# Redesigning a minibinder for an Acinetobacter antitoxin protein

The target is the antitoxin SocA-like Panacea domain-containing protein from Acinetobacter.

Target sequence: MPINALDVANYLLWAEDRLEGSEGITPLKLQKLVYYCQGFHLAMFDQLLFPEKIEAWLHGPVVPELYHHFKESKDSIVPTPSHLEINGLTEPQIELLDDVLETYGQFSAWRLRNMTHEEAPWKNAYKQGCNNEISIDDMKAYFQTQLES

Starting minibinder: RKRIKKSEETERERFELKIEKEGRKYIKENGIPPSEEEMDEFFEKVFENGEELSEEEAIEKMKKYLKQ

Structure prediction before any mutation:
């Protein structure tokens, strides 16, 4: 089965829960981390990690399918899966997801949102009142600049 | 393998994270329905003029906002 955005989200929730000092991930923060995973995957591997589109919303990049999945929840923290059954992630993909979590998981949801507002992919796509798709080419180009030389 | 560039967490970023954590704690302790979007709007409103607030001032503003 191909990996989808929810599979990535579930991995991040599971991995974060296993970190020392884990406090959980809010829905907005989860959206940003999933976005960073796709961006870095494009930069590192020139391939999509998941097929779902990412849109430029007022509060930053959003995967609409994930938004609707978690929208019914009233919790500020997304529930952690009790076990992980993601069989489609390769070892290099897991390393990337762990690196994204380590690098960006230290920031508040609000800080991550503000960071995305200053980055080309969201800036180029965002228009008030629209839910424009964030460009795959823009993500690849931007996140390539965020890799070590 | 290429690695993601690391940046040092700034004093401002640590402050923001602490206020976020205090807000989540306050919501939980007071039975307030959680809303990440409301927390995001809170940060925009509290900091919209670029004023530098103490931790205590920011927490008090957050609590007033959440009581509305």
């Amino acid at each position: 089965m191909p990996i989808n955005a929810l599979d990535v989200a579930n991995y991040l929730l599971w991995a974060e829960d296993r970190l020392e000092g884990s406090e959980g991930i809010t829905p907005l923060k989860l959206q940003k981390l999933v976005y960073y995973c796709q961006g870095f995957h494009l930069a590192m591997f020139d391939q999509l990690l998941f097929p779902e589109k990412i849109e430029a919303w007022l509060h930053g990049p959003v995967v609409p399918e994930l938004y609707h999945h978690f929208k019914e929840s009233k919790d500020s923290i997304v529930p952690t899966p009790s076990h992980l059954e993601i069989n489609g992630l390769t070892e290099p993909q897991i390393e990337l997801l762990d690196d994204v979590l380590e690098t960006y998981g230290q920031f508040s949801a609000w800080r991550l949102r503000n960071m995305t507002h200053e980055e080309a992919p969201w800036k180029n796509a965002y228009k008030q009142g629209c839910n424009n798709e964030i460009s795959i080419d823009d993500m690849k180009a931007y996140f390539q600049t965020q890799l070590e030389s | 393998r290429k690695r993601i560039k690391k940046s040092e967490e700034t004093e401002r970023e640590r402050f923001e994270l602490k206020i976020e954590k205090e807000g989540r704690k306050y919501i939980k302790e007071n039975g307030i329905p959680p809303s990440e979007e409301e927390m995001d709007e809170f940060f925009e409103k509290v900091f919209e003029n670029g004023e530098e607030l103490s931790e205590e001032e920011a927490i008090e503003k957050m609590k007033k906002y959440l009581k509305q």

All structures and binding outcomes here are computational predictions, with nothing measured in the lab.

## Design 1

Problem: What happens when K5D, in the binder's N-terminal loop, joins the helical substitutions E16Q+F43V+E44D?

Solution: The variant ranks worse than the starting design, which is kept. Originally, binder Lys5 lies along target residues Thr145 to Glu148, binder Glu16 and Phe43 rest against target Trp110, and binder Glu44 pairs with target Arg113. The variant cannot be placed reliably on the target, so its contacts are unknown, and no single substitution can be blamed.

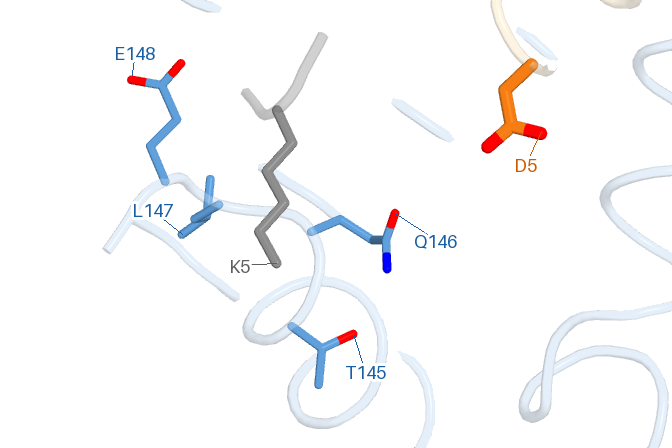
K5D laid onto the earlier pose beside target Thr145 to Glu148, with the old side chain gray, the new one orange and target residues blue. Here and below, any dashes link polar atoms that lie close in one sampled model; the text counts only contacts that most of the models share.

## Design 2

Problem: How does E44D, in the binder's second helix, fare alone?

Solution: The modelled interface improves, making this the best design so far. Aspartate keeps glutamate's salt bridge to target Arg113 and adds a hydrogen bond to target Trp110. The shorter side chain probably holds its carboxylate where both partners can reach it.

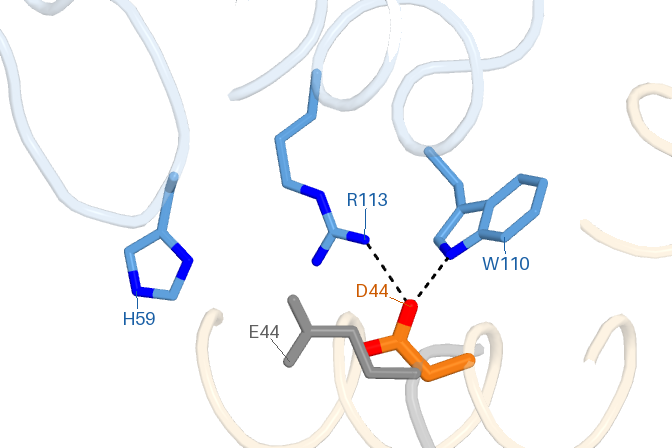
E44D with target His59, Trp110 and Arg113.

## Design 3

Problem: What does K21R+R24H do in the binder's first helix?

Solution: The pair scores above Design 2 and is carried forward. Binder Arg21 preserves lysine's salt bridge with target Glu23. Binder His24 touches target Thr26, as arginine did, but also meets target Ile77 and hydrogen-bonds to Ser76. The compact ring may suit this loop surface, although the two substitutions' contributions cannot be separated here.

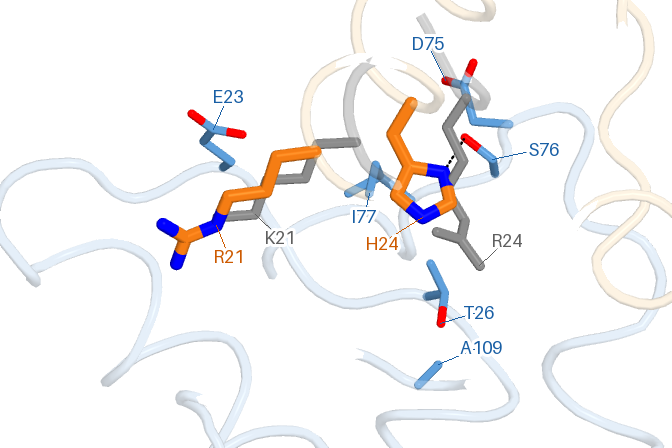
K21R+R24H with target residues including Glu23, Thr26, Ser76 and Ile77.

## Design 4

Problem: How does the binder's N-terminal loop respond to I4P?

Solution: The ranking hardly moves, so isoleucine stays. Proline retains the contacts with target Phe40, Asp99 and Thr103 but loses Val100. Nearby, binder Arg1 gains a salt bridge to target Asp99 while binder Lys6 loses its hydrogen bond to target Thr103, changes that may cancel out.

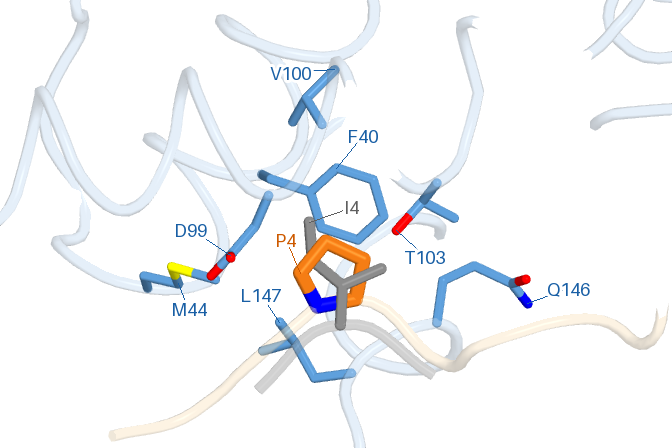
I4P with target residues including Phe40, Asp99, Val100 and Thr103.

## Design 5

Problem: What comes of E9I, which trades an acid for a hydrophobic side chain in the same loop?

Solution: This design is expected to be a stronger binder, and Ile9 is kept. Glutamate touched only target Gln106, whereas isoleucine also reaches Phe107. Covering that aromatic ring plausibly outweighs small losses elsewhere, including the hydrogen bond from binder Lys6 to target Thr103.

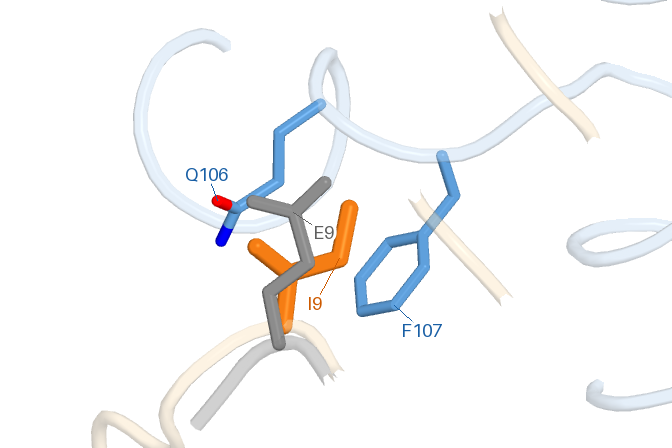
E9I beside target Gln106 and Phe107.

## Design 6

Problem: What is the effect of K6Y, an aromatic substitution in this loop?

Solution: It ranks about level with the best design so far and is set aside. Lysine's salt bridge to target Glu102 disappears, and tyrosine only grazes target Gln106 and Glu148. A new salt bridge between binder Arg1 and target Glu95 may compensate.

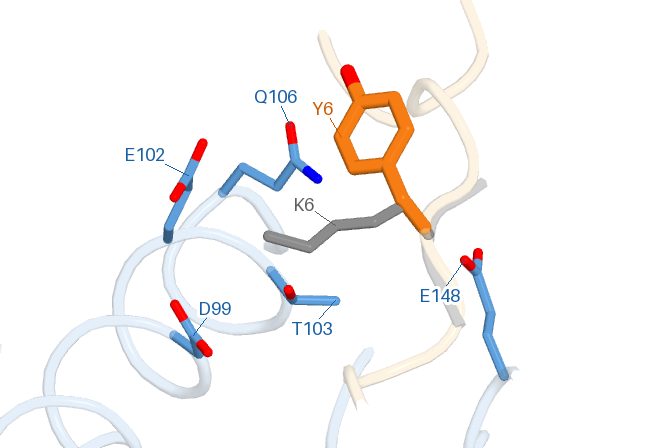
K6Y with target residues including Glu102, Gln106 and Glu148.

## Design 7

Problem: How does H24K fare in the binder's first helix?

Solution: The modelled interface deteriorates, so histidine remains. Lysine touches target Ile77 but gives up histidine's contacts with Thr26 and Ser76, including the hydrogen bond to the serine. The original arginine also lacked that bond, suggesting that a short polar ring fits better here than a long, charged chain.

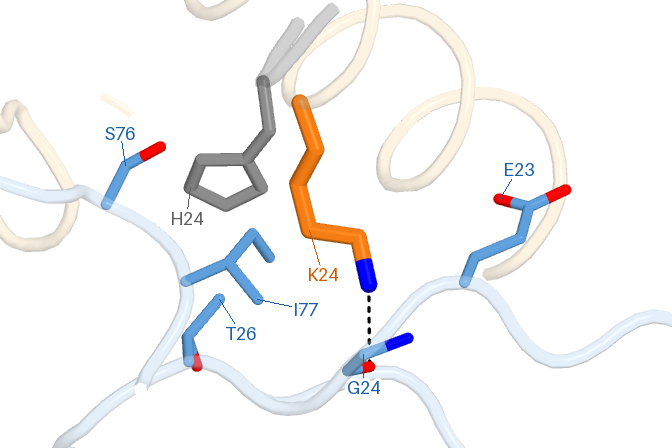
H24K with target residues including Thr26, Ser76 and Ile77.

## Design 8

Problem: What does R3F change near the binder's N-terminus?

Solution: Predicted binding is essentially unchanged, and arginine is retained. Both residues hydrogen-bond through their backbone to the backbone of target Glu148. That bond needs no particular side chain, which probably explains the tolerance.

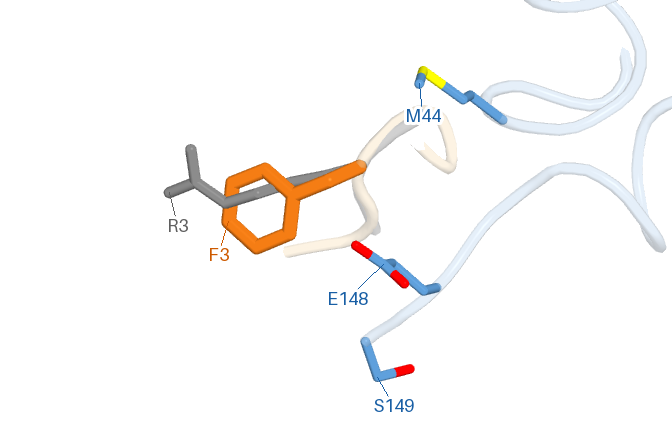
R3F beside target Met44, Glu148 and Ser149.

## Design 9

Problem: What follows from E13R, a charge reversal in the binder's first helix?

Solution: It scores far below the best design so far and is dropped. Like glutamate, arginine lies against target Phe107 and Arg111, but it now puts positive charge beside positive Arg111. Repulsion is the likely cause, perhaps compounded by binder Ile9 losing contact with target Phe107.

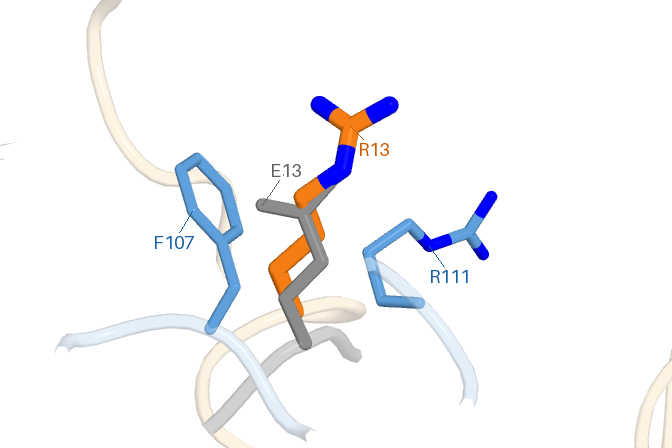
E13R beside target Phe107 and Arg111.

## Design 10

Problem: How does the binder's N-terminal loop take I4A+K5E?

Solution: The variant is expected to be a weaker binder, and neither substitution is kept. Isoleucine sat against target Phe40, Asp99, Val100 and Thr103, while alanine merely brushes the surface. Glutamate loses lysine's hydrogen bonds to target Thr145 and Gln146 and most of its packing. The loop seems to loosen, though either substitution could be responsible.

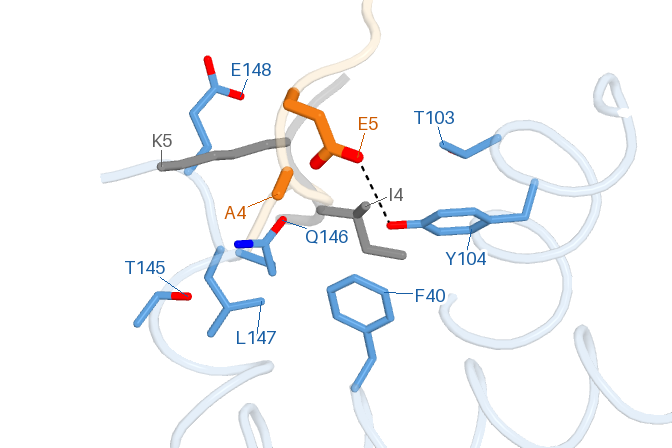
I4A+K5E with target residues including Phe40, Thr103 and Thr145 to Glu148.

## Design 11

Problem: What happens with P34R, in the loop between the binder's first and second helices?

Solution: The result is roughly a tie, and proline stays. Proline rests on target Lys74, Asp75 and Ser76, whereas arginine finds no lasting partner. Either that patch contributes little, or a new contact between binder Glu37 and target Leu28 offsets the loss.

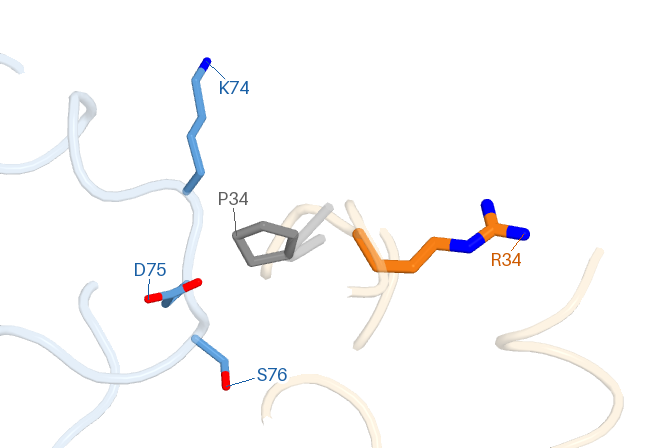
P34R beside target Lys74, Asp75 and Ser76.

## Design 12

Problem: What does D40F, an acid-to-aromatic substitution, do in the binder's second helix?

Solution: It ranks better and becomes the best design so far. Aspartate made a hydrogen bond to target His59 and a salt bridge to Arg113. Phenylalanine forfeits those bonds, yet still touches both residues and extends to target Leu28, Ala109 and Trp110. Burying this largely nonpolar patch appears to be worth more than the polar pairing.

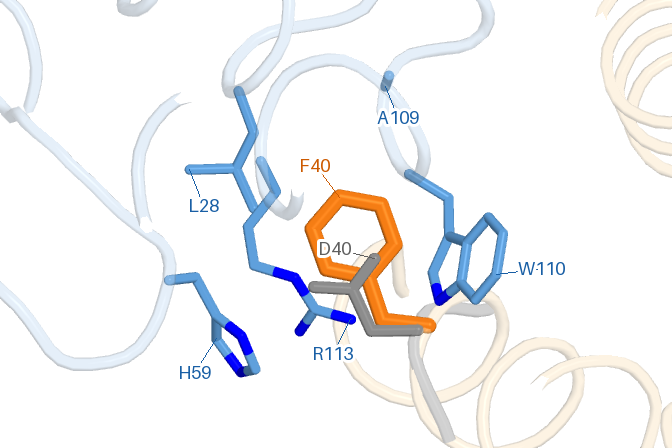
D40F among target Leu28, His59, Ala109, Trp110 and Arg113.

## Design 13

Problem: How does K2I fare at the binder's N-terminus?

Solution: It scores about the same, so lysine remains. Isoleucine keeps the contact with target Leu147 and adds Met44. The contacts do not explain why this extra packing brings no gain.

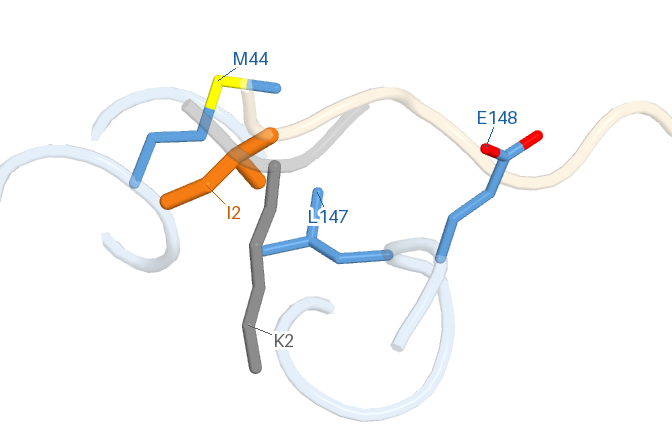
K2I beside target Met44, Leu147 and Glu148.

## Design 14

Problem: What results from E13F+R21I+P34K+D44N, spread over the binder's first two helices and their connecting loop?

Solution: The modelled interface deteriorates sharply, and the set is discarded. Binder Phe13 adds contact with target Met115, but binder Ile21 and Lys34 make no stable contacts, and the salt bridge to target Glu23 is gone. Binder Asn44 hydrogen-bonds to target Trp110 and Asn114 but lacks aspartate's bridge to Arg113. Binder Glu16 also loses its bridge to target Arg111. Lost charge pairing is a plausible cause, though no substitution is isolated.

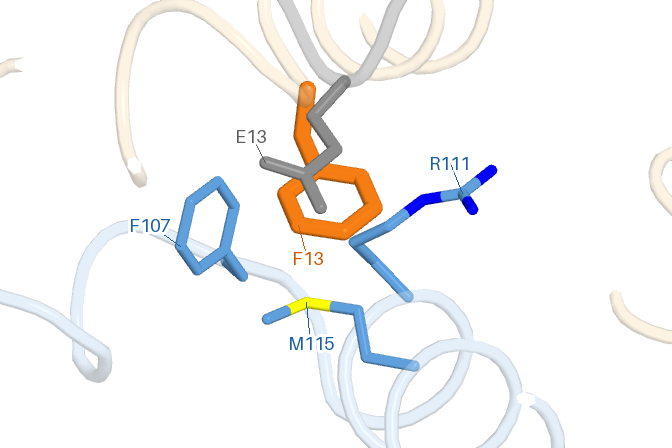
E13F with target Phe107, Arg111 and Met115, the old binder laid onto the new pose.

## Design 15

Problem: What about R1H+I4P+S7L+F40L, which alters the binder's N-terminal loop and second helix?

Solution: The combination scores above the best design so far and replaces it. Binder positions 1 and 7 previously had no consistent partners. Now His1 hydrogen-bonds to the backbone of target Met44 and touches Phe45, while binder Leu7 nestles against target Thr103, Tyr104 and Phe107, with a backbone hydrogen bond to Gln106.

Binder Pro4 keeps target Phe40 and Asp99, exchanging Val100 and Thr103 for Met44 and Leu96. Binder Leu40 retains target Leu28, His59 and Trp110 but releases Ala109 and Arg113. The newly engaged loop may drive the gain, but the credit belongs to the set, and I4P alone was neutral earlier.

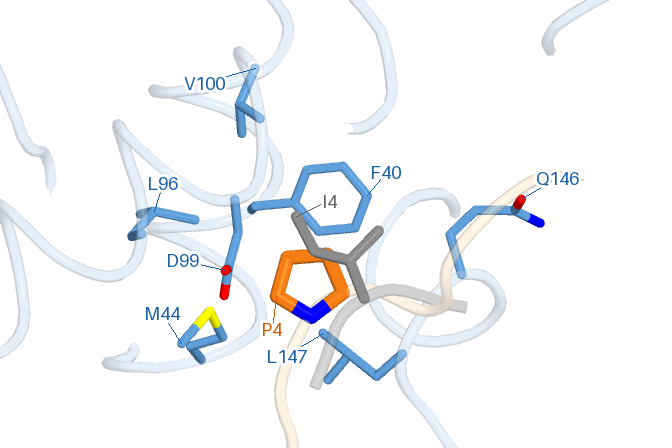
I4P with target residues including Phe40, Met44, Leu96 and Asp99.

## Design 16

Problem: What does F43V do on its own in the binder's second helix?

Solution: It ranks worse, so phenylalanine stays. Valine still touches target Trp110, but binder Glu37 loses its hydrogen bond and packing with target His59. The smaller side chain probably covers the tryptophan less well and may let the helix shift.

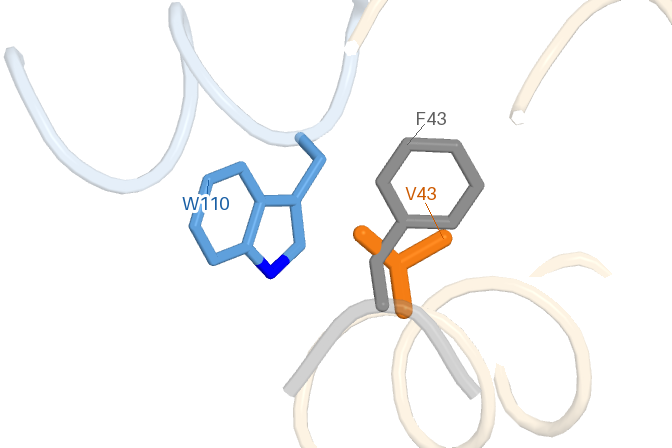
F43V beside target Trp110.

## What this target wants

Design 15 is the overall best and ranks far better than the start, with a confidently predicted interface. It carries R1H+I4P+S7L+E9I+K21R+R24H+D40L+E44D.

Final sequence: HKRPKKLEITERERFELKIEREGHKYIKENGIPPSEEEMLEFFDKVFENGEELSEEEAIEKMKKYLKQ

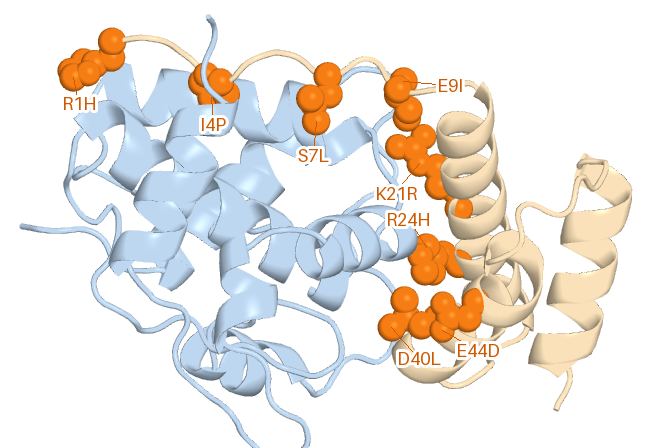
The final complex, with the target pale blue, the binder pale orange and side chains that differ from the start as orange spheres.

The predictions favor hydrophobic cover around target Trp110 and Phe107. Near Trp110, that means phenylalanine at binder position 43 and phenylalanine or leucine at 40. Near Phe107, it means isoleucine at binder position 9 and possibly leucine at 7. Both leucines were tested only in combination. Isoleucine or proline at binder position 4 suits the patch around target Phe40.

Around these patches, the predictions favor matched polar partners: aspartate at binder position 44 for target Trp110 and Arg113, glutamates at 13 and 16 for target Arg111, a basic residue at 21 for target Glu23, and histidine at 24 beside target Thr26 and Ser76. Binder positions 2, 3, 6 and 34 tolerate the single substitutions tried.

The clearest thing to avoid is positive charge at binder position 13. The predictions also disfavor valine at 43, lysine at 24, and combinations that strip away salt bridges or loosen the hold of positions 4 and 5.